# Shaping an antibody Fv against cytochrome c6

The target is cytochrome c6 from Euglena gracilis: GGADVFADNCSTCHVNGGNVISAGKVLSKTAIEEYLDGGYTKEAIEYQVRNGKGPMPAWEGVLSEDEIVAVTDYVYTQAGGAWANVS

The starting binder is an antibody Fv: VH: QVQLVQSGAEVKKPGSSVKVSCKASGYTFTDYYMNWVRQAPGQGLEYLGIISPDGSVDNYNEKFKGRVTITADKSTSTAYMELSSLRSEDTAVYYCARKDGEADEPFSFNFVWGQGTMVTVSS VL: DVVMTQSPLSLPVTLGQPASISCRSSQSLTLGGSYNFLYWFQQRPGQSPRRLIYQASNRASGVPDRFSGSGSGTDFTLKISRVEAEDVGVYYCMQLRKVPYTFGQGTKLEIK

A model of the two together, with the target as the first chain:
């Protein structure tokens, strides 16, 4: 599922919802609202997963469609929950 | 010029604790995570863990979980590593290292290293 | 944790001759078929480690072209085409695919 996709692909840079590349651009709801074009929505998260931004690579064509959807849902849920206080 | 300046050498007895500091300068402390690595005399490098600059995100090498605590204080631009229940095999040079993340190439990762802190554990 | 295994651990070499160091990981370090989270560092006596190779095959800025890296998945190689006296030191592979990051045991290169 989405947790496994995240663990295998995203956690290299987004350790526990953080960001080892750019420390302030973490995966909390608040940070996503501040830094992500389109804010805290599944659509905006999916867009960034597909297309990348700066040091974050594009995942379109690397992850399957099901994997992109699953990891998007996972990030959305964790950002509003377990990662809400990451900064 | 990025600098990581660590606290001075320490001699400790088995069973005690040590806390090593790493003061950062020359960059925006809150933009980068801090890593800790050690090297026993004549031995290889061993990763201890990583901390976000406000301390909200951490991850530890499982070998040291329960004995190592890594913290950060953004108001002083200083990271800390504390190792408890010291044993003779913990004798090592302890390094802090900042991962350089902005080389305009995906995943080019480099490290800026502190000068190292020798911790000697002997009775 | 991802276990990194280097060989050889000791590498005496004659000046001007090639050297080769192998690194094997317990899990694939390849992501998306393109990215290889394997990094080579050199530690000269008395110095902090210095990055030589990033992403398995890319030479870092300021590193002489006699150094090259190759490999993917779980098997990686660092080569020095013609060893020079300044190359003495310990060489480490390091994986940055999964936290905690892990190093190989190191390969001590010496001039014989």

The site combines a short helical stretch of the target (A7 to C13), the following loop (V15 to A23), a largely nonpolar patch (P55, P57, W59 and V62), and the end of the chain (N85 to S87). Antibody residues are marked HC for the heavy chain or LC for the light chain, and unmarked residues belong to the target. Numbering runs sequentially along each chain and follows no antibody scheme.

At the start, the heavy chain covers much of the loop, with HC Y33 lying against N19, V20 and A23, while CDR-H2 reaches S87. The light chain meets the helix through LC L31, LC F37 and LC R97, and the nonpolar patch through CDR-L1.

All structures and binding outcomes here are computational estimates, and none has been measured. Each variant is built on the best design so far, the incumbent, and compared with it.

## The rim of the site and the helix

HC S52H reduces predicted binding. The original serine in CDR-H2 only grazes S87, and with histidine the complex cannot be placed reliably. The ring may be too large for this spot, although an uncertain structure cannot confirm that. The starting design remains the incumbent.

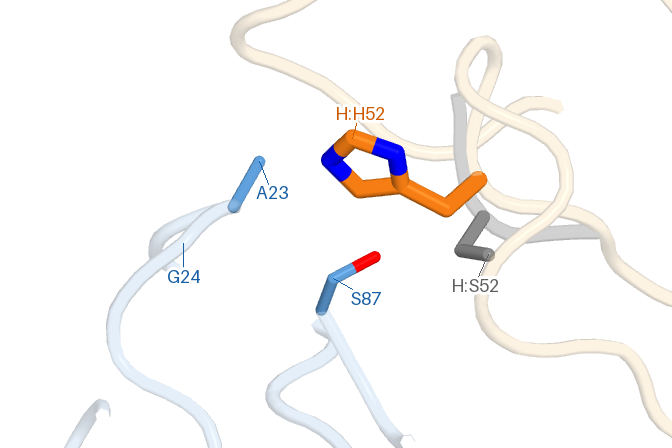
HC S52H is shown near A23, G24 and S87, with the old side chain gray, the new one orange and target residues blue. Only one of the repeated predictions is pictured each time, with dashes for its possible hydrogen bonds; only those that persist from model to model count as bonds in the text.

Pairing HC A103E with LC G33N also lowers predicted binding. Neither original residue has a lasting contact with the target, and the variant yields no dependable pose. The contacts do not explain the loss, and the pair is dropped.

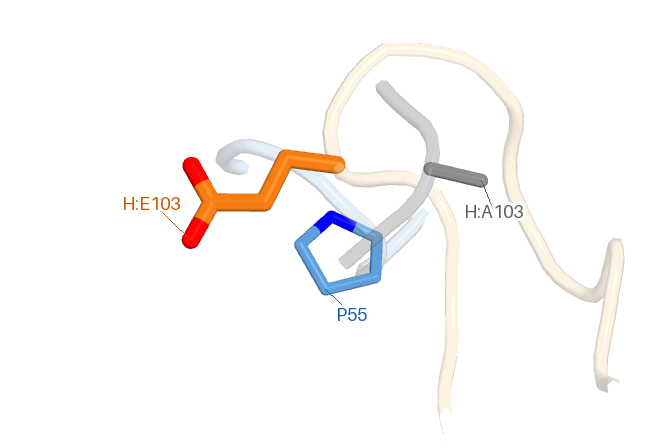
HC A103E is shown near P55, with the old binder laid onto the new pose.

HC D58T/E102D with LC G32A/R97K improves predicted binding greatly and becomes the incumbent. Where LC G32 only brushed V62, LC A32 rests against P57 and W59, a nonpolar surface suited to a methyl group. LC K97 keeps the backbone hydrogen bond to T12 but gives up arginine's other bonds to T12 and the D8 backbone. HC T58 preserves a backbone bond to N16, and HC D102, like the glutamate before it, has no steady partner.

Elsewhere, HC P106 gains P55 and HC F107 leaves C13. The new nonpolar packing is a plausible source of the gain, but no single substitution can be credited.

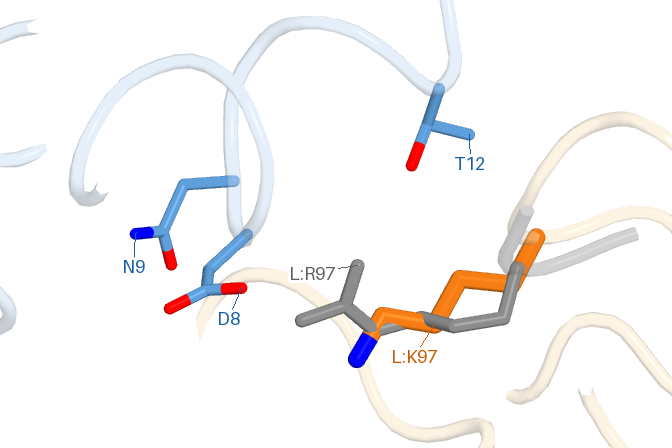
LC R97K is shown beside D8, N9 and T12.

On its own, LC G33N reduces predicted binding and is set aside. Glycine has no steady contact here, and asparagine merely skims V62. That may be too little return for giving up glycine's backbone freedom in this version of CDR-L1.

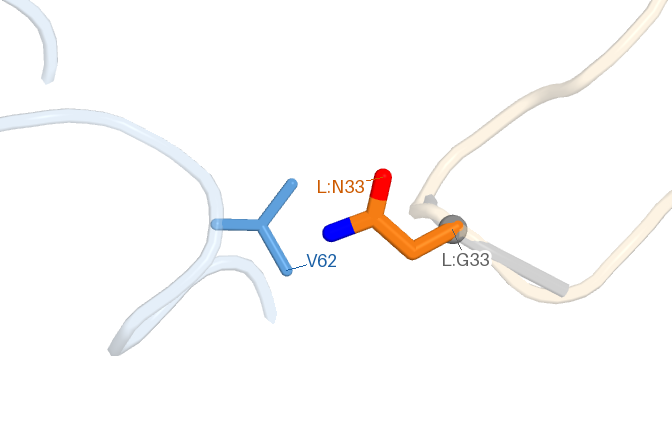
LC G33N is shown with V62.

HC A103E alone improves predicted binding and joins the incumbent. Neither alanine nor glutamate holds a steady contact from this CDR-H3 position, so the contacts offer no explanation. The two single substitutions suggest that LC G33N was the liability in the earlier pair, though the background has since changed.

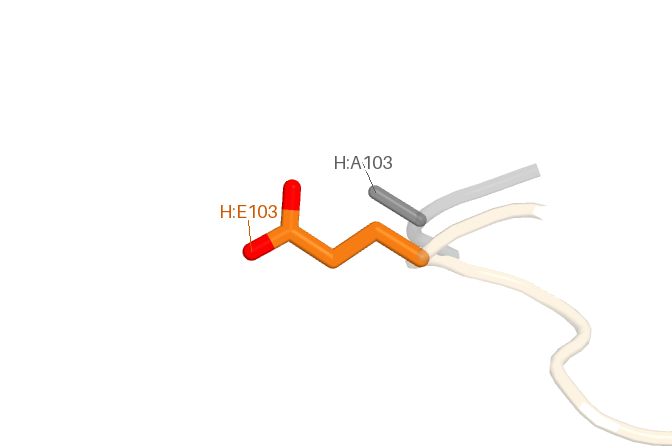
HC A103E is shown with no target residue close enough to draw.

## CDR-L1, CDR-H3 and the nonpolar patch

With HC S56T/F107N and LC L31I/A32G, predicted binding falls sharply. In the incumbent, HC S56 bonds to the S87 backbone and HC F107 lies against C13 and I21. LC L31 touches N9, T12 and W59, while LC A32 covers P57 and W59. The variant has no trustworthy pose and is discarded. Removing both a phenyl ring and a methyl group from nonpolar contacts could be costly, but the four effects cannot be separated.

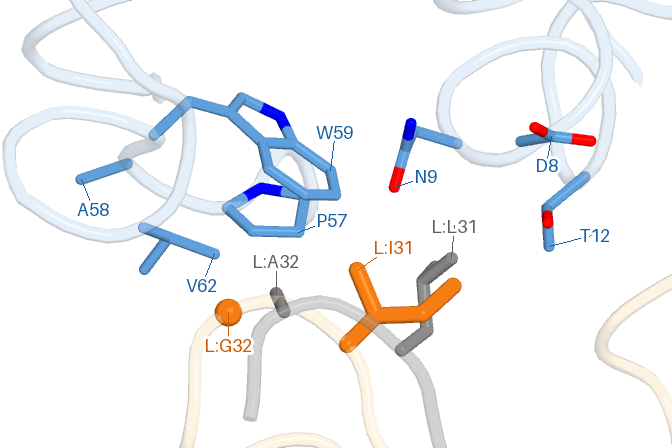
LC L31I/A32G is shown among target residues including N9, T12, P57 and W59.

LC Y35I gives a slight improvement in predicted binding and is kept. Tyrosine leans on P57, whereas the smaller isoleucine has no consistent partner. The contacts of HC P53 with A23 and HC N59 with V15 disappear too. These losses do not account for a gain, but the tyrosine ring appears dispensable.

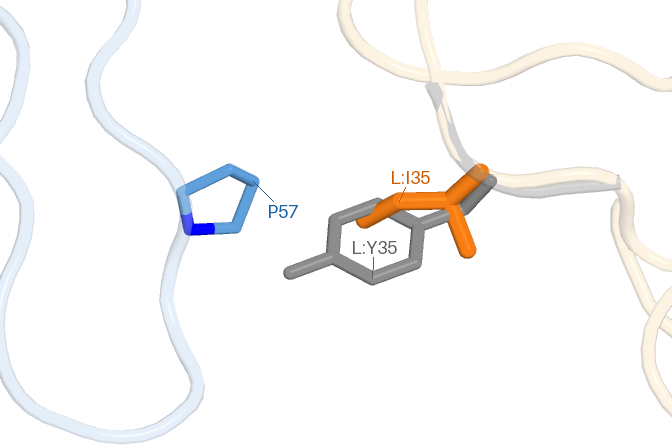
LC Y35I is shown next to P57.

HC F107G strongly reduces predicted binding. The phenylalanine now spans I21 and P55, and without it the model finds no convincing arrangement. Glycine removes the nonpolar bulk and may also loosen CDR-H3. This fits the loss seen in the variant containing HC F107N, and phenylalanine stays.

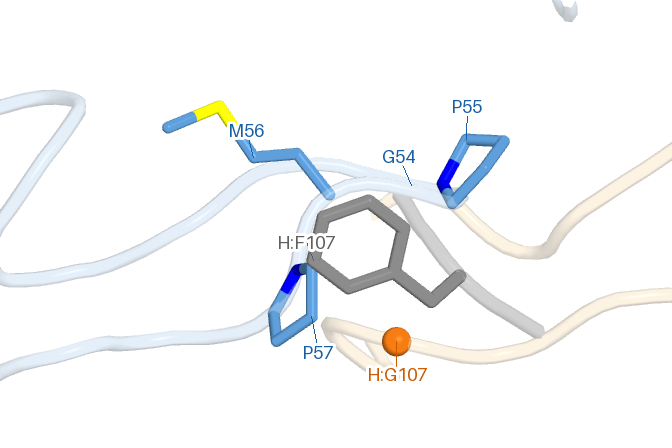
HC F107G is shown near G54, P55, M56 and P57, with the old binder laid onto the new pose.

For LC F37H, predicted binding is much reduced. Phenylalanine sits against T12 in the helix, while the histidine variant cannot be positioned with confidence and is rejected. Histidine keeps a flat ring but adds polar nitrogens, which may lack hydrogen-bond partners in this space.

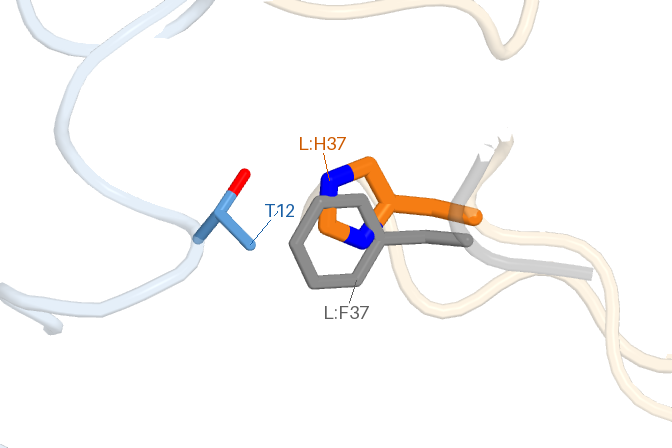
LC F37H is shown beside T12.

## Around V15 and the target's C-terminus

HC I50L leaves predicted binding essentially unchanged. A glancing contact with V20 gives way to one with V15. HC P53 regains A23 and HC N59 regains V15, but HC V57 loses V15 and V86. The isomer seems to redistribute packing without net benefit, so isoleucine stays.

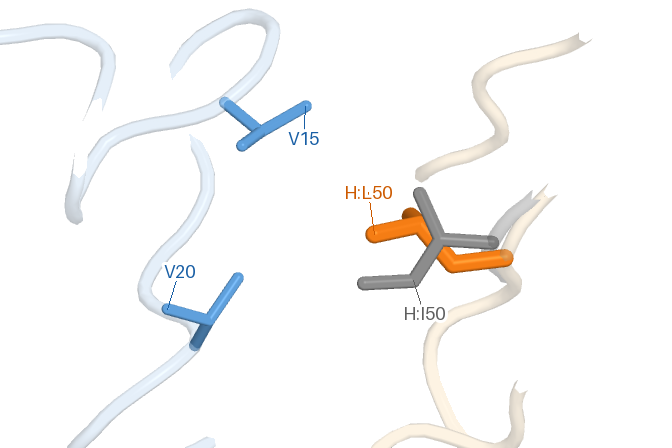
HC I50L is shown with V15 and V20.

LC T30V/V99A likewise makes little difference to predicted binding and is not adopted. LC position 30 has no steady contact with either side chain, and LC A99 still reaches V15, suggesting that valine's branches are not essential there. Added packing by HC P53 on A23, HC N59 on V15 and HC F107 on C13 brings no clear advantage.

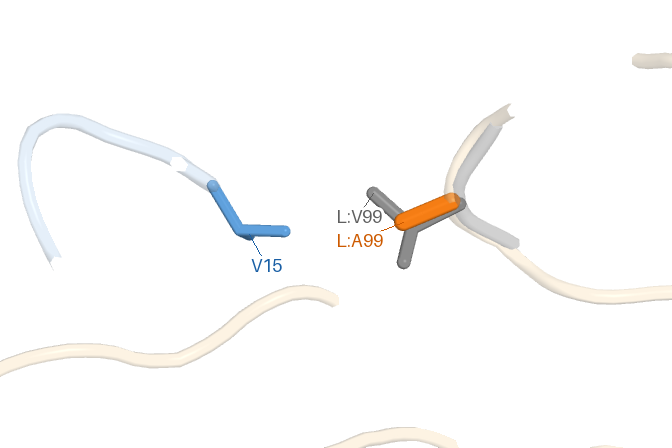
LC V99A is shown beside V15.

Combining HC D54S with LC T30V slightly improves predicted binding, and both are carried forward. HC D54 already hydrogen-bonds to S87, but serine adds a bond to its backbone and fits against it. HC S56 gains another bond to S87, HC P53 returns to A23, and LC V30 still has no steady partner. Because S87 ends the modelled chain, a small neutral hydroxyl may suit its terminal carboxylate better than an acid does, although this variant does not isolate the serine.

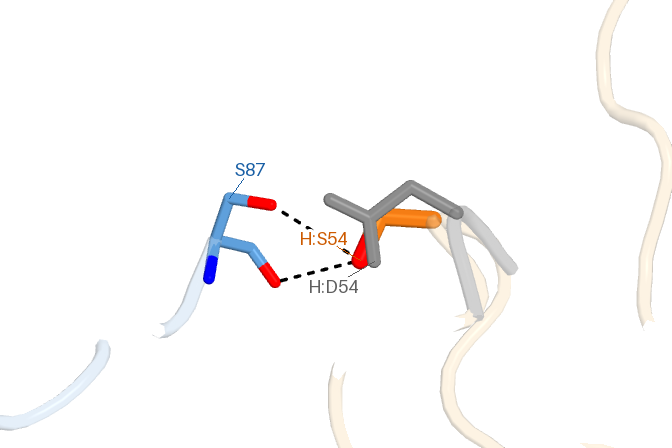
HC D54S is shown with S87.

HC T58I/S108N with LC G33N/V99L leaves predicted binding about level, so the incumbent stands. HC I58 retains the bond to N16, as one might expect of a backbone interaction, and HC position 108 remains without a steady contact. LC N33 settles against V62, and LC L99 keeps V15. HC E103 gains a hydrogen bond to S22 and a salt bridge with K25, while HC S56 loses a bond to S87. New polar contacts need not pay off, perhaps because their partners must first shed water.

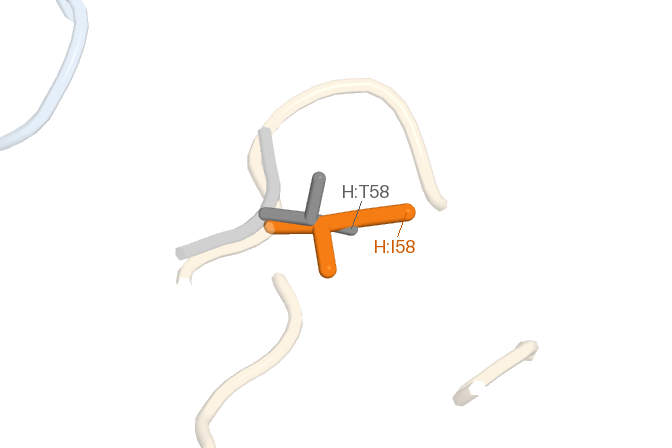
HC T58I is shown with no target residue within drawing distance.

## CDR-H1 and the loop from N19 to A23

HC D31Y/Y33M causes a large drop in predicted binding and is rejected. HC Y31 forms a backbone-to-backbone hydrogen bond with A23, which the aspartate only brushes in the incumbent. HC M33, however, keeps just the V20 contact, losing tyrosine's packing on N19 and A23 and its bond to the N19 backbone. HC F107 gains P55, and HC S56 loses a bond to S87. The missing tyrosine at HC position 33 is a plausible cause, since methionine has neither its broad ring nor its hydroxyl, but that substitution is not tested alone.

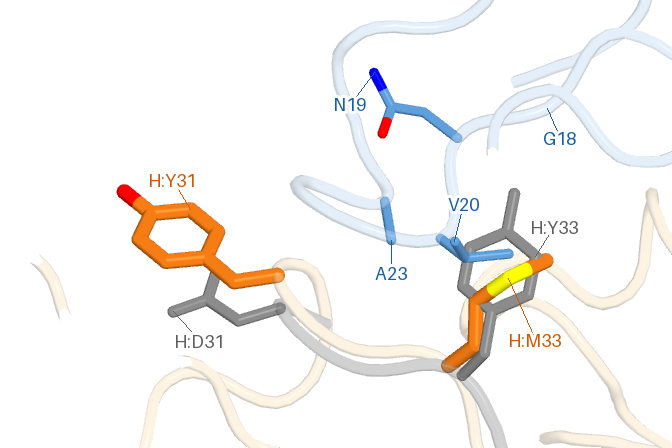
HC D31Y/Y33M is shown with G18, N19, V20 and A23.

With HC T30M/D31F, predicted binding is reduced. Both original residues lie at the fringe of A23, and their replacements stay peripheral, with methionine also grazing G24. HC S56 trades a bond to S87 for contact with V86. The pair seems to add hydrophobic surface where little can be buried, and it is not kept.

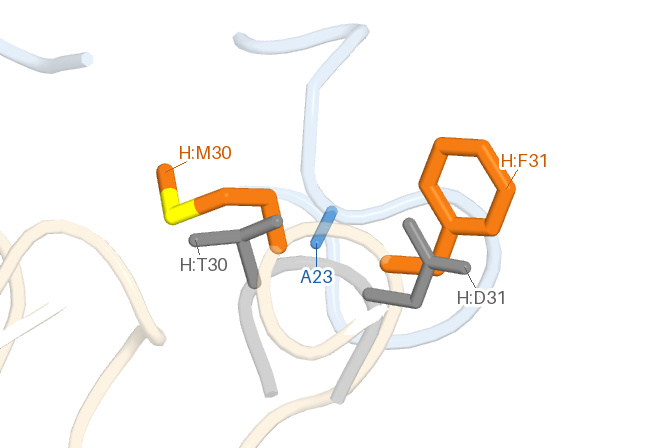
HC T30M/D31F is shown near A23.

## The surfaces around W59 and V20

LC G33N/F37I improves predicted binding and becomes the incumbent. LC N33 lies against W59, where glycine only skimmed V62, and LC I37 has a lighter touch on T12 than phenylalanine had. Contacts shift more widely: HC F107 moves from I21 to P57, HC E103 meets P55, and HC S56 meets V86. Meanwhile, LC L31 loses T12 and LC A32 loses P57.

LC G33N was unfavorable alone in an earlier incumbent, so its effect may depend on its neighbors. A smaller but still nonpolar residue at LC position 37 could let CDR-L1 settle differently, though the isoleucine might also supply the gain by itself.

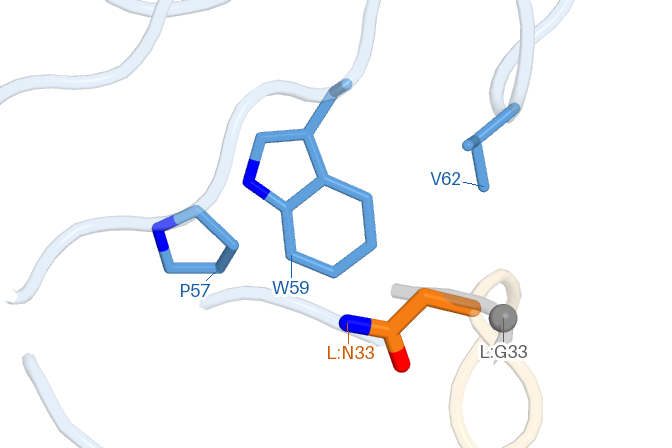
LC G33N is shown with P57, W59 and V62.

LC N33M weakens predicted binding, and asparagine is retained. Methionine reaches P57 as well as W59, but LC L31 loses its own hold on W59. The longer side chain may be displacing a useful neighbor, which is why a substitution should be judged across the whole interface.

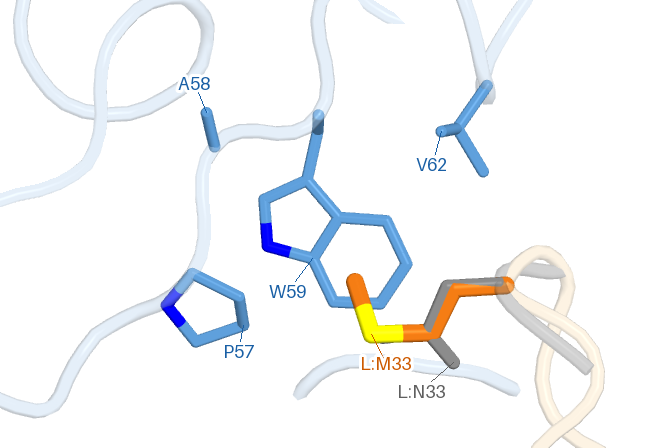
LC N33M is shown near P57, A58, W59 and V62.

When HC S56I is paired with LC A32Q, predicted binding drops steeply. Isoleucine lacks the serine hydroxyl and loses the hydrogen bonds to S87, leaving only faint contact from N85 to S87. Glutamine exchanges alanine's backbone bond to N9 for a bond to the A58 backbone and packing on P57, W59 and V62. LC Y101 gains a bond to the T12 backbone, but LC N33 loses W59 and LC K97 loses its packing on D8. Lost bonding at the terminus, crowding near W59, or both could be responsible. Neither substitution is kept.

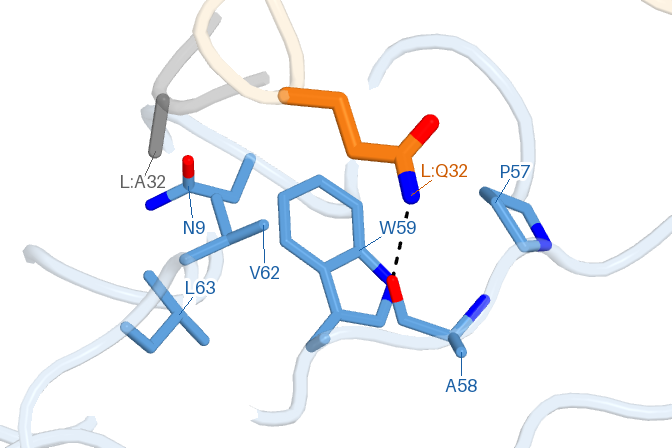
LC A32Q is shown among target residues including N9, P57, A58, W59 and V62.

HC F109N reduces predicted binding by a wide margin and is discarded. Phenylalanine rests on V20, whereas asparagine finds no stable contact. LC L31 also loses W59, and new packing by HC S56 on S87 and HC E103 on I21 does not compensate. A short polar amide is probably a poor replacement for a ring covering a nonpolar side chain.

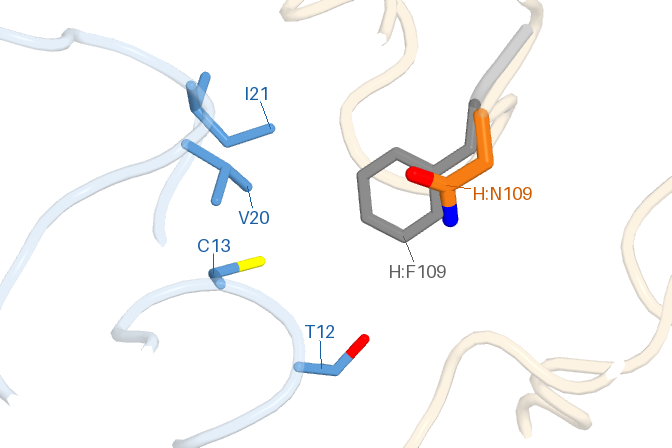
HC F109N is shown with T12, C13, V20 and I21.

## The interface as a whole

The best design carries HC D54S/D58T/E102D/A103E and LC T30V/G32A/G33N/Y35I/F37I/R97K. Its predicted binding is greatly improved over the start, and its interface is modelled with confidence.

Its sequence is: VH: QVQLVQSGAEVKKPGSSVKVSCKASGYTFTDYYMNWVRQAPGQGLEYLGIISPSGSVTNYNEKFKGRVTITADKSTSTAYMELSSLRSEDTAVYYCARKDGDEDEPFSFNFVWGQGTMVTVSS VL: DVVMTQSPLSLPVTLGQPASISCRSSQSLVLANSINILYWFQQRPGQSPRRLIYQASNRASGVPDRFSGSGSGTDFTLKISRVEAEDVGVYYCMQLKKVPYTFGQGTKLEIK

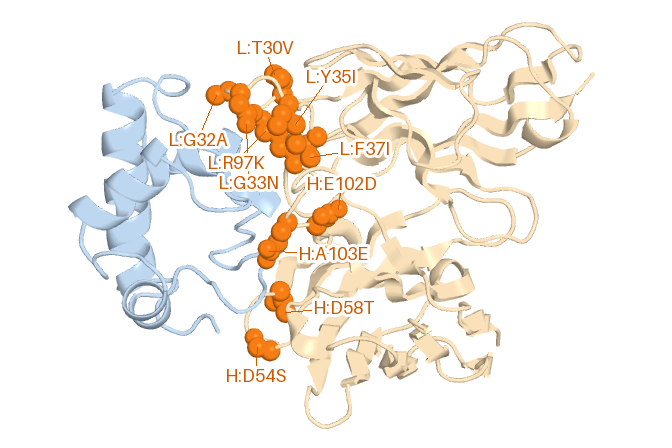
The whole final complex is shown with the target pale blue, the binder pale orange and side chains that differ from the start as orange spheres.

The predictions favor an aromatic center on the heavy chain, with HC F107 beside the target's prolines and HC F109 on V20. Single substitutions support both, while the case for HC Y33 across N19, V20 and A23 rests on a paired change. At S87, they favor small hydroxyl side chains, as in HC S54 and HC S56.

Around W59, the preferred combination is the modestly sized LC L31, LC A32 and LC N33, with the asparagine favored only alongside LC I37. LC position 37 appears to need a nonpolar side chain, though not necessarily a ring. The helix is held by a backbone bond from LC L96 to T12 and by LC K97 and LC K98 at D8, where the latter forms a salt bridge. HC position 58, which bonds through its backbone, and LC position 99, beside V15, appear more tolerant.

The predictions argue against replacing the central aromatics with small or polar residues, placing histidine at HC position 52 or LC position 37, and adding hydrophobic bulk at the edge of CDR-H1. They also discourage long side chains near W59 that gain contacts at their neighbors' expense.